# A minibinder against bacterial aspartate kinase, substitution by substitution

The starting design was a 64-residue minibinder set against a bacterial aspartate kinase, whose sequence here may represent a single domain.

Target: MINNDYMERFVVSGITLDEKEAKVTIKKVPDEPGTAGFIFTQLAEASINVDMIIQTSTKQGKNDISFTIKEESLEDTRRAMEKVGEKLEIEEIIYDSDMAKVSLIGAGMQSHPGVAARMFACIGEKNINIDMISTSEIKISCVVRKNEGKKAVRAIHHEFKLDKEEDFET

Starting design: MTKEEMRELGKLFDYLYAKYKGAEIDFDYDEGTIAIKVFDKNGNPTTTTYMLDDAYEMYLEAQQ

Structure prediction before any mutation:
């Protein structure tokens, strides 16, 4: 069982909210070597900043790519995907701009495996659905419906005691 | 997802992060998938993606 004292030592540097995110899902990407590389090269050549990339290639034959962009990049992304479609047989591309990204930023993630569980649980307590999650050593990002982003931020703020709570003595 | 499902997802993340040292772990609700990106000593990434149910089966089997 995780030591409670150890869990309380995770230091949160901040919480961020981005309310202008969009999710792009490319369905049934051809299962050929280099296909994903080609797609992201096209996006990079169009100067599209891509975030949160999930490639789904499973034994069940699912072969999809999901990623996020800034909402302002939607038009440029549509144009880049048209060029991709000239070379690749893609069944469907889904665009969803009703997204907000909430990120918990802090040091010590490698020392506190329970931090993600706390974050997800506090969001769930508010009946907020999480669409995507991405984790790294210093950041956990959750994508939620755009109109729930501020509520998610408040829940995380309270859970991680960012209002106050500082062991100053001893 | 329900509150209980959120809690179980957190446990799954804890297990995967411990099993795959230094990994970046991604989840997509609509796709029902979890992706694990692991870096070798040269910094080259390898991503393995599971259907969420399969990832939970891995977790449960490891508890024995």
């Amino acid at each position: 069982m995780i030591n409670n004292d150890y869990m309380e030592r995770f230091v949160v540097s901040g919480i961020t909210l981005d309310e202008k995110e969009a999710k792009v899902t490319i369905k049934k990407v051809p299962d050929e070597p280099g296909t994903a590389g080609f797609i992201f090269t096209q996006l990079a050549e169009a100067s599209i900043n891509v975030d949160m990339i999930i490639q789904t290639s499973t034994k069940q034959g699912k072969n999809d790519i999901s990623f996020t962009i800034k909402e302002e990049s939607l038009e440029d992304t549509r144009r880049a995907m048209e060029k991709v479609g000239e070379k690749l047989e893609i069944e469907e591309i889904i665009y969803d701009s009703d997204m907000a990204k909430v990120s918990l930023i802090g040091a010590g993630m490698q020392s506190h495996p329970g931090v993600a569980a706390r974050m997800f649980a506090c969001i769930g307590e508010k009946n907020i659905n999480i669409d995507m999650i991405s984790t790294s050593e210093i950041k956990i990002s959750c994508v939620v419906r755009k109109n729930e982003g501020k509520k998610a931020v408040r829940a995380i703020h309270h859970e991680f005691k960012l209002d106050k709570e500082e062991d100053f003595e001893t | 997802m329900t509150k209980e499902e959120m809690r179980e997802l957190g446990k799954l993340f804890d297990y995967l992060y411990a099993k795959y040292k230094g990994a970046e772990i991604d989840f997509d609700y609509d796709e029902g998938t979890i992706a694990i990106k692991v870096f070798d000593k040269n910094g080259n990434p390898t991503t393995t993606t599971y259907m969420l149910d399969d990832a939970y089966e891995m977790y449960l089997e490891a508890q024995q």

All structures and changes in binding were predicted by computation, and none was checked by measurement.

The binder's first strand paired with a target strand, joining the backbones of binder I25, F27 and Y29 to target T135, I133 and D131. Its first helix laid L9 and F13 against target F120, while an acidic binder turn faced target K23, K27 and K62. Each design was compared with the parent sequence, the best one up to that point. All substitutions were in the binder.

## 1. E31→Y

Binder E31, in the turn, formed salt bridges with target K27 and K62 but lay near the like charge of target D64. The sequence containing E31→Y was predicted to bind more loosely and was set aside. No reliable pose emerged, so a poor fit for the large ring was only a conjecture.

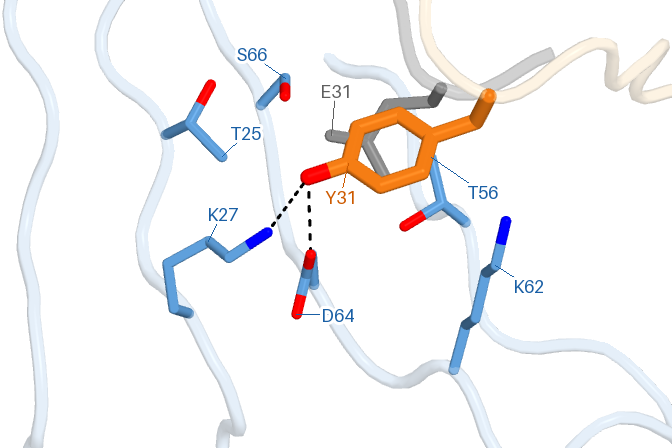
E31→Y near target K27, K62 and D64, with the old side chain gray, the new one orange and target residues blue. Only one of the repeated predictions is pictured each time, with dashes for its possible hydrogen bonds; only those that persist from model to model count as bonds in the text.

## 2. G10→F

Binder G10, in the first helix, grazed target A117 and F120. The G10→F variant was expected to lose affinity, and glycine stayed. The complex could not be modelled with confidence; the helix may have lain too close to the target to admit a phenyl ring.

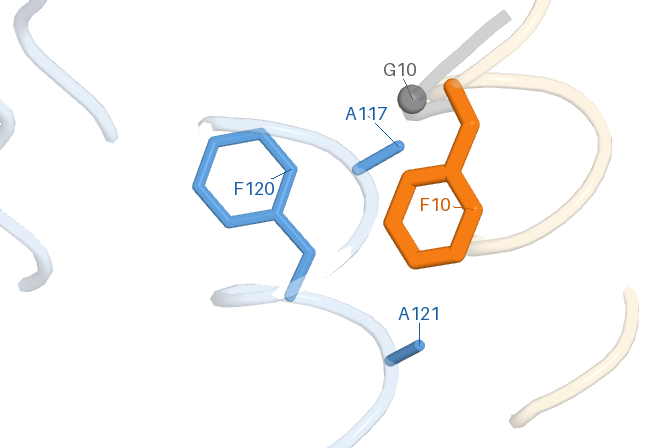
G10→F beside target A117, F120 and A121.

## 3. Y17→N and M51→V

Binder Y17, in the first helix, rested on target Q110, and binder M51, in the third strand, on target Q60 and K62. Against the target, the pair made for a worse predicted binder and was dropped. Both side chains became shorter and perhaps lost reach, but no dependable pose showed this.

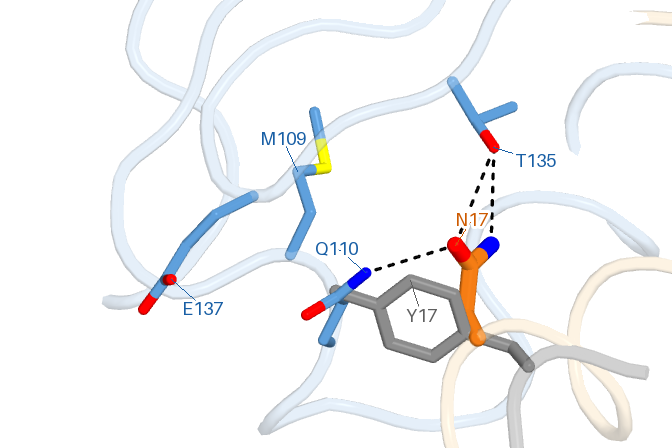
Y17→N with target Q110, T135 and E137.

## 4. M1→D and F13→I

The backbone of binder M1 hydrogen-bonded to target N129, while the binder's helical F13 nestled among target F120, I133 and T135. The computed effect on binding was unfavorable, and the parent sequence stood. The pose was uncertain. Isoleucine might have filled that largely nonpolar patch less well, although its effect was not isolated.

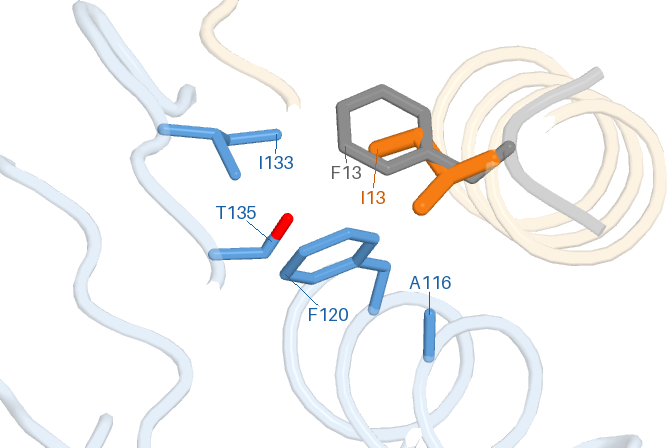
F13→I among target A116, F120, I133 and T135.

## 5. L9→M and E24→T

Binder L9 touched target F120, and binder E24, in the first strand, touched target S136. The sequence containing both substitutions was predicted to bind less tightly and was not kept. Without a trustworthy pose, contacts could not explain the decline.

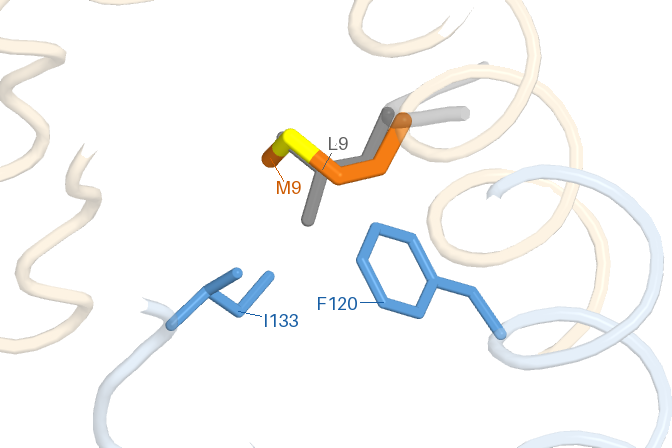
L9→M next to target F120 and I133.

## 6. M6→Y

Binder M6, in the first helix, lay against target G124, N129 and I130. The M6→Y variant was predicted to gain a great deal of affinity and became the parent sequence.

The tyrosine kept contact with target G124 and I130, reached F120, and hydrogen-bonded to N129 and the I130 backbone. Elsewhere, binder K3 met target A121, binder Y29 met target N129, and binder K37 bonded to the target I53 backbone, while binder M1 lost its bond. Tyrosine probably suited this site because it offered both a ring for the nonpolar surface and a hydroxyl for the polar rim.

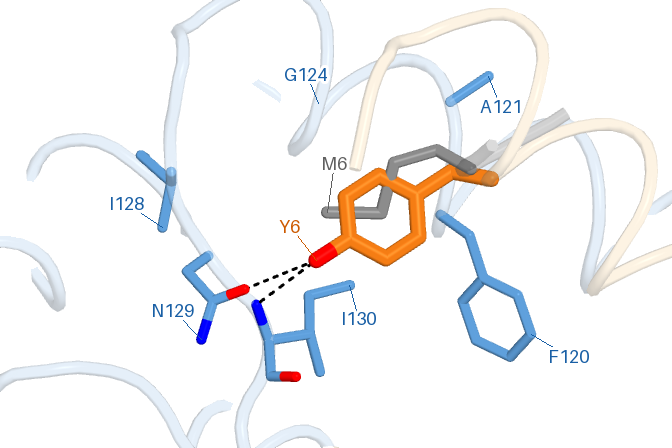
M6→Y with target F120, G124, N129 and I130.

## 7. E31→H

Binder E31 still bridged to target K27 and K62 beside target D64. Against the target, E31→H made for an essentially unchanged binder in the prediction, so glutamate remained. Histidine leaned on target T56 and hydrogen-bonded to target D64, while binder D28 lost its bond to target S66 and binder T49 left target T58. The new contacts and relief of repulsion may have offset these losses and the missing salt bridges.

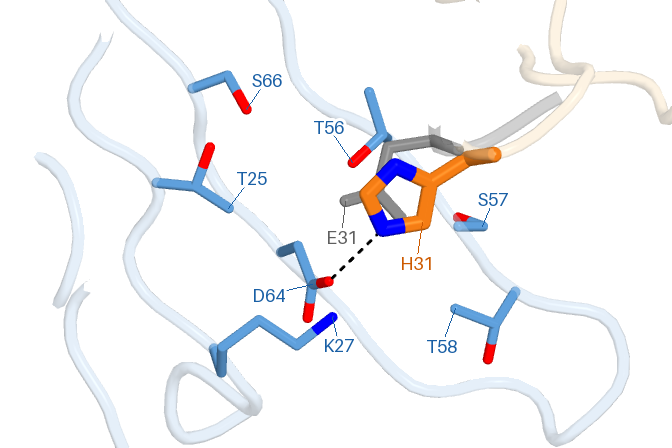
E31→H near target K27, T56 and D64.

## 8. L9→R and D30→S

Binder L9 sat on target F120, and binder D30, in the turn, paired with target K23 close to target D131. The modelled effect on binding was strongly unfavorable, and both were discarded. No credible pose was obtained. Either a charge placed against an aromatic patch or the removal of a salt bridge could have contributed.

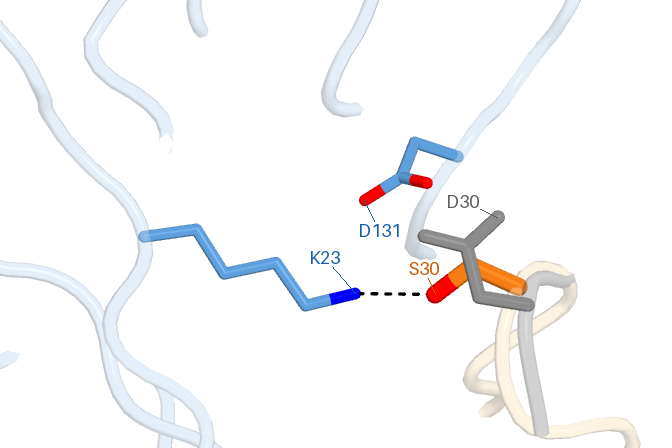
D30→S beside target K23 and D131.

## 9. D26→S and Y29→K

Binder D26, in the first strand, touched target I54 and hydrogen-bonded to target S134. Binder Y29, in the turn, contacted target N129 and D131. The sequence containing both substitutions was predicted to bind more tightly and was carried forward.

Binder S26 retained only the contact with target I54, whereas binder K29 kept the backbone pairing with target D131 and added a salt bridge to it. The bonds from binder Y6 to target N129 and binder K37 to target I53 disappeared. Making this acidic segment less negative near target D131 plausibly helped, and both substitutions did so.

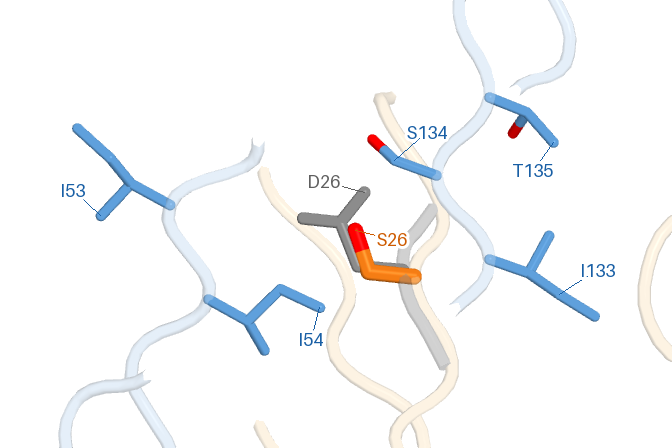
D26→S with target I53, I54 and S134.

## 10. F27→H and T49→Q

Binder F27 met target I133 through both backbone pairing and packing. Binder T49, in the third strand, bonded to the target Q55 backbone and touched target T56 and T58. The variant was expected to lose affinity and was not retained.

Binder H27 preserved the pairing but lost the packing, and binder Q49 bonded to the target S57 backbone instead. Binder D14 shifted its contacts toward target G114 and A116, and the binder K29 salt bridge opened. A polar ring may have been a poorer partner for isoleucine, though the two substitutions were not separated.

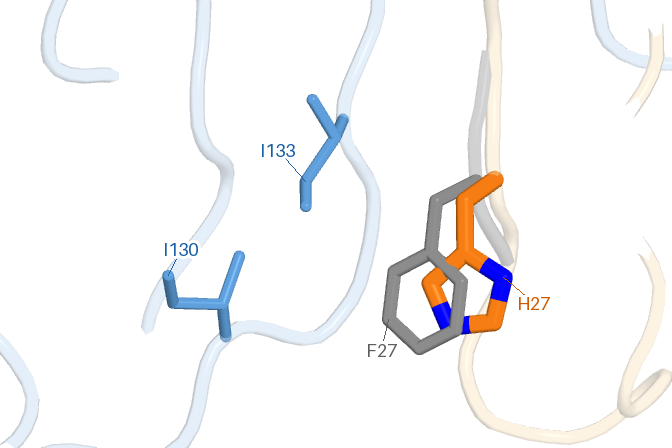
F27→H against target I130 and I133.

## 11. L9→Y and Y17→T

Binder L9 contacted target F120, while binder Y17 now touched target Q110 and hydrogen-bonded to target T135. Against the target, these substitutions made for a far worse predicted binder and were abandoned. The pose was unresolved, leaving crowding at binder position 9 and lost reach at 17 as possibilities.

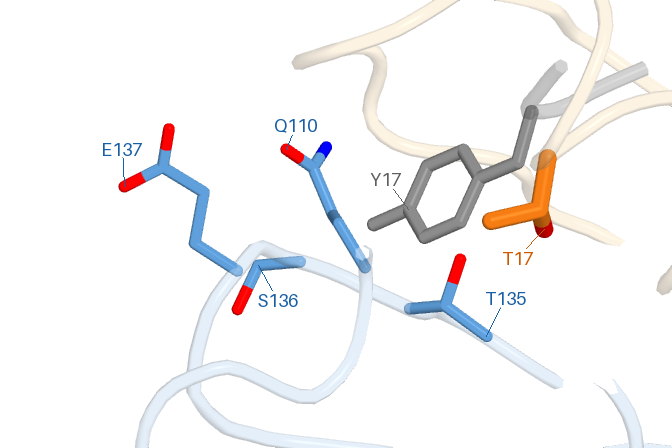
Y17→T near target Q110, T135 and E137.

## 12. A23→E and E31→M

Binder A23, in a loop, brushed target Q110, and binder E31 still lay among target K27, K62 and D64. The computed effect on binding was favorable, and both entered the parent sequence.

Binder E23 made only glancing contacts, but binder M31 spread across target I54, Q55, T56 and D64. Binder Y17 traded target T135 for S111 and a bond to E137, and binder E24 bonded to target S134. A flexible, neutral chain at position 31 may have fitted better than the rings tried earlier while avoiding repulsion, but methionine was never tested alone.

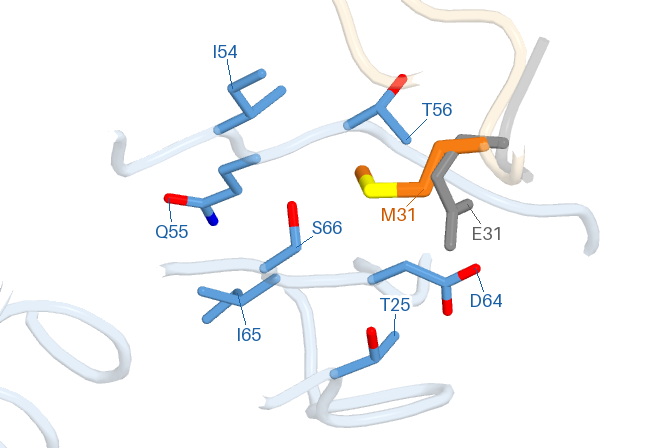
E31→M with target I54, Q55, T56 and D64.

## 13. K29→N and T49→Y

Binder K29 held its salt bridge to target D131, whereas binder T49 by now only skimmed target Q55. The sequence containing both substitutions was predicted to bind much more loosely and was rejected. Binder N29 kept the backbone pairing and bonded to target N129 and the I130 backbone, and binder Y49 settled on target Q55. Losing the positive charge may have mattered, but the contacts did not explain so large a decline.

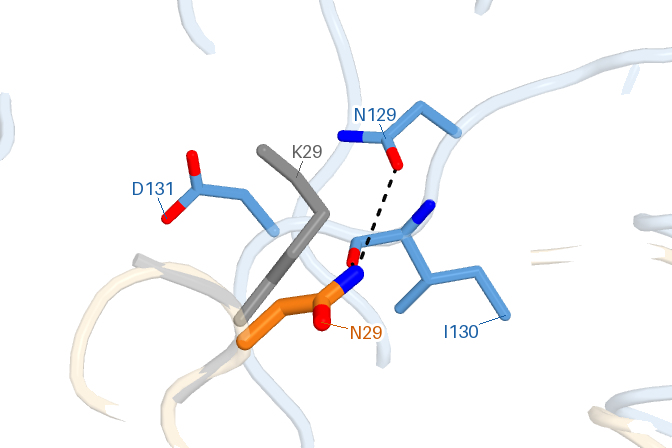
K29→N beside target N129, I130 and D131.

## 14. E24→D

Binder E24 hydrogen-bonded to target S134. The E24→D variant was predicted to lose affinity, so glutamate was kept. Aspartate rested against target T135 and S136 without making that bond. Because the charge was conserved, shorter reach was the likely cause, consistent with the earlier design carrying threonine here.

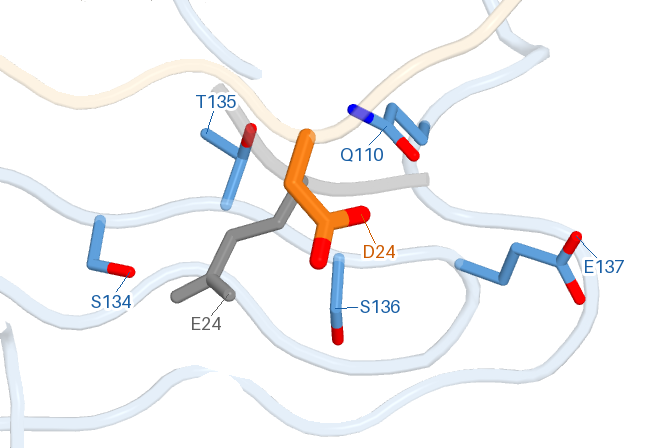
E24→D along target S134, T135 and S136.

## 15. M1→G and E23→G

Binder M1 scarcely met target N129, and binder E23 lay at the fringe of target Q110, T135 and S136. Against the target, the two glycines made for a better predicted binder and were adopted.

Binder G1 had no lasting contact, while the backbone of binder G23 hydrogen-bonded to target Q110. Glycine may have let the loop adopt a more suitable shape. The contacts explained the result only partly, since binder E24 exchanged its bond to target S134 for contact with S136, and binder K29 lost its salt bridge.

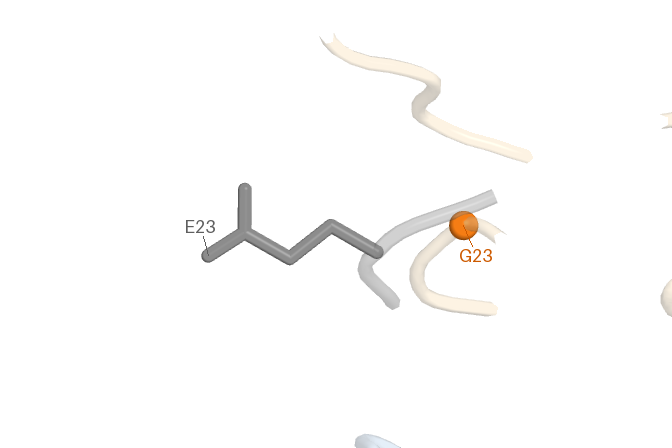
E23→G, with no target residue near enough to be drawn.

## 16. L9→F and K29→E

Binder L9 remained on target F120, and binder K29 on target D131. The predicted effect on binding was unfavorable, and the parent sequence was retained. Binder F9 additionally reached target I133, and binder E29 bonded to target N129 but brought a like charge near target D131. Binder Y17 lost target S111, and binder G23 its bond to target Q110. Repulsion was a plausible cause, though the larger ring could also have displaced the helix.

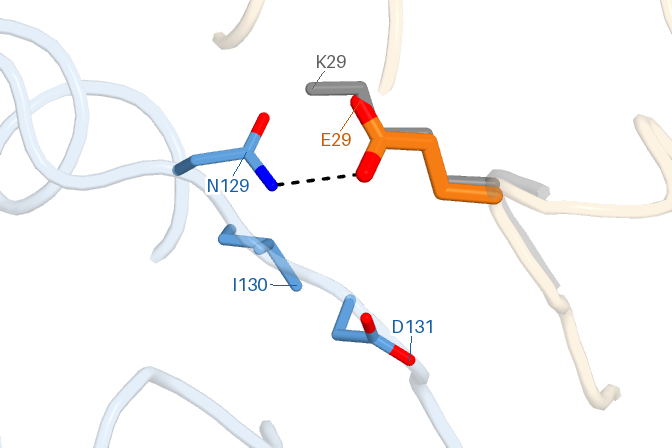
K29→E near target N129, I130 and D131.

## What the target favored

The best sequence was design 15: GTKEEYRELGKLFDYLYAKYKGGEISFDKDMGTIAIKVFDKNGNPTTTTYMLDDAYEMYLEAQQ

It carried M1→G, M6→Y, A23→G, D26→S, Y29→K and E31→M, had a confidently modelled interface, and was predicted to bind far better than the start.

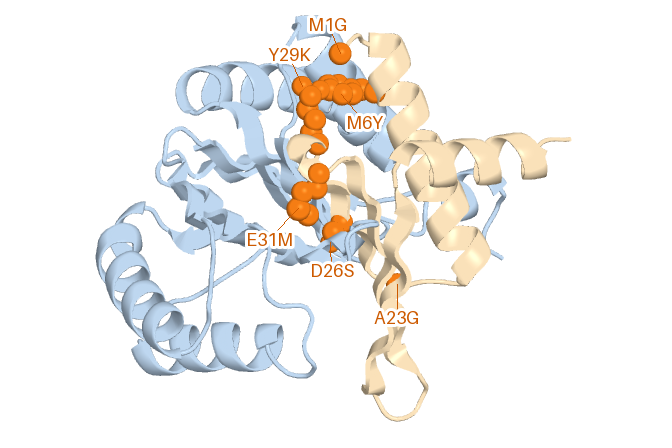
The final complex, with the target pale blue, the binder pale orange and side chains differing from the start as orange spheres.

The predictions favored backbone pairing of binder positions 25, 27 and 29 with target T135, I133 and D131, flanked by nonpolar packing. The clearest single preference was tyrosine at binder position 6, against target F120, G124 and I130. Binder L9, F13 and F27 covered the patch around target F120 and I133, with glycine preferred to phenylalanine at position 10 and glutamate to aspartate at 24.

Paired substitutions gave more tentative support to binder methionine at 31 near target I54 and T56, lysine at 29 near target D131, tyrosine at 17 near target Q110, serine at 26 and glycine at 23. Binder D28 and D30 remained paired with target K23. The predictions disfavored designs that replaced binder L9, removed the rings at 13 or 17, made 27 polar, put tyrosine at 31, or added negative charge beside target D131.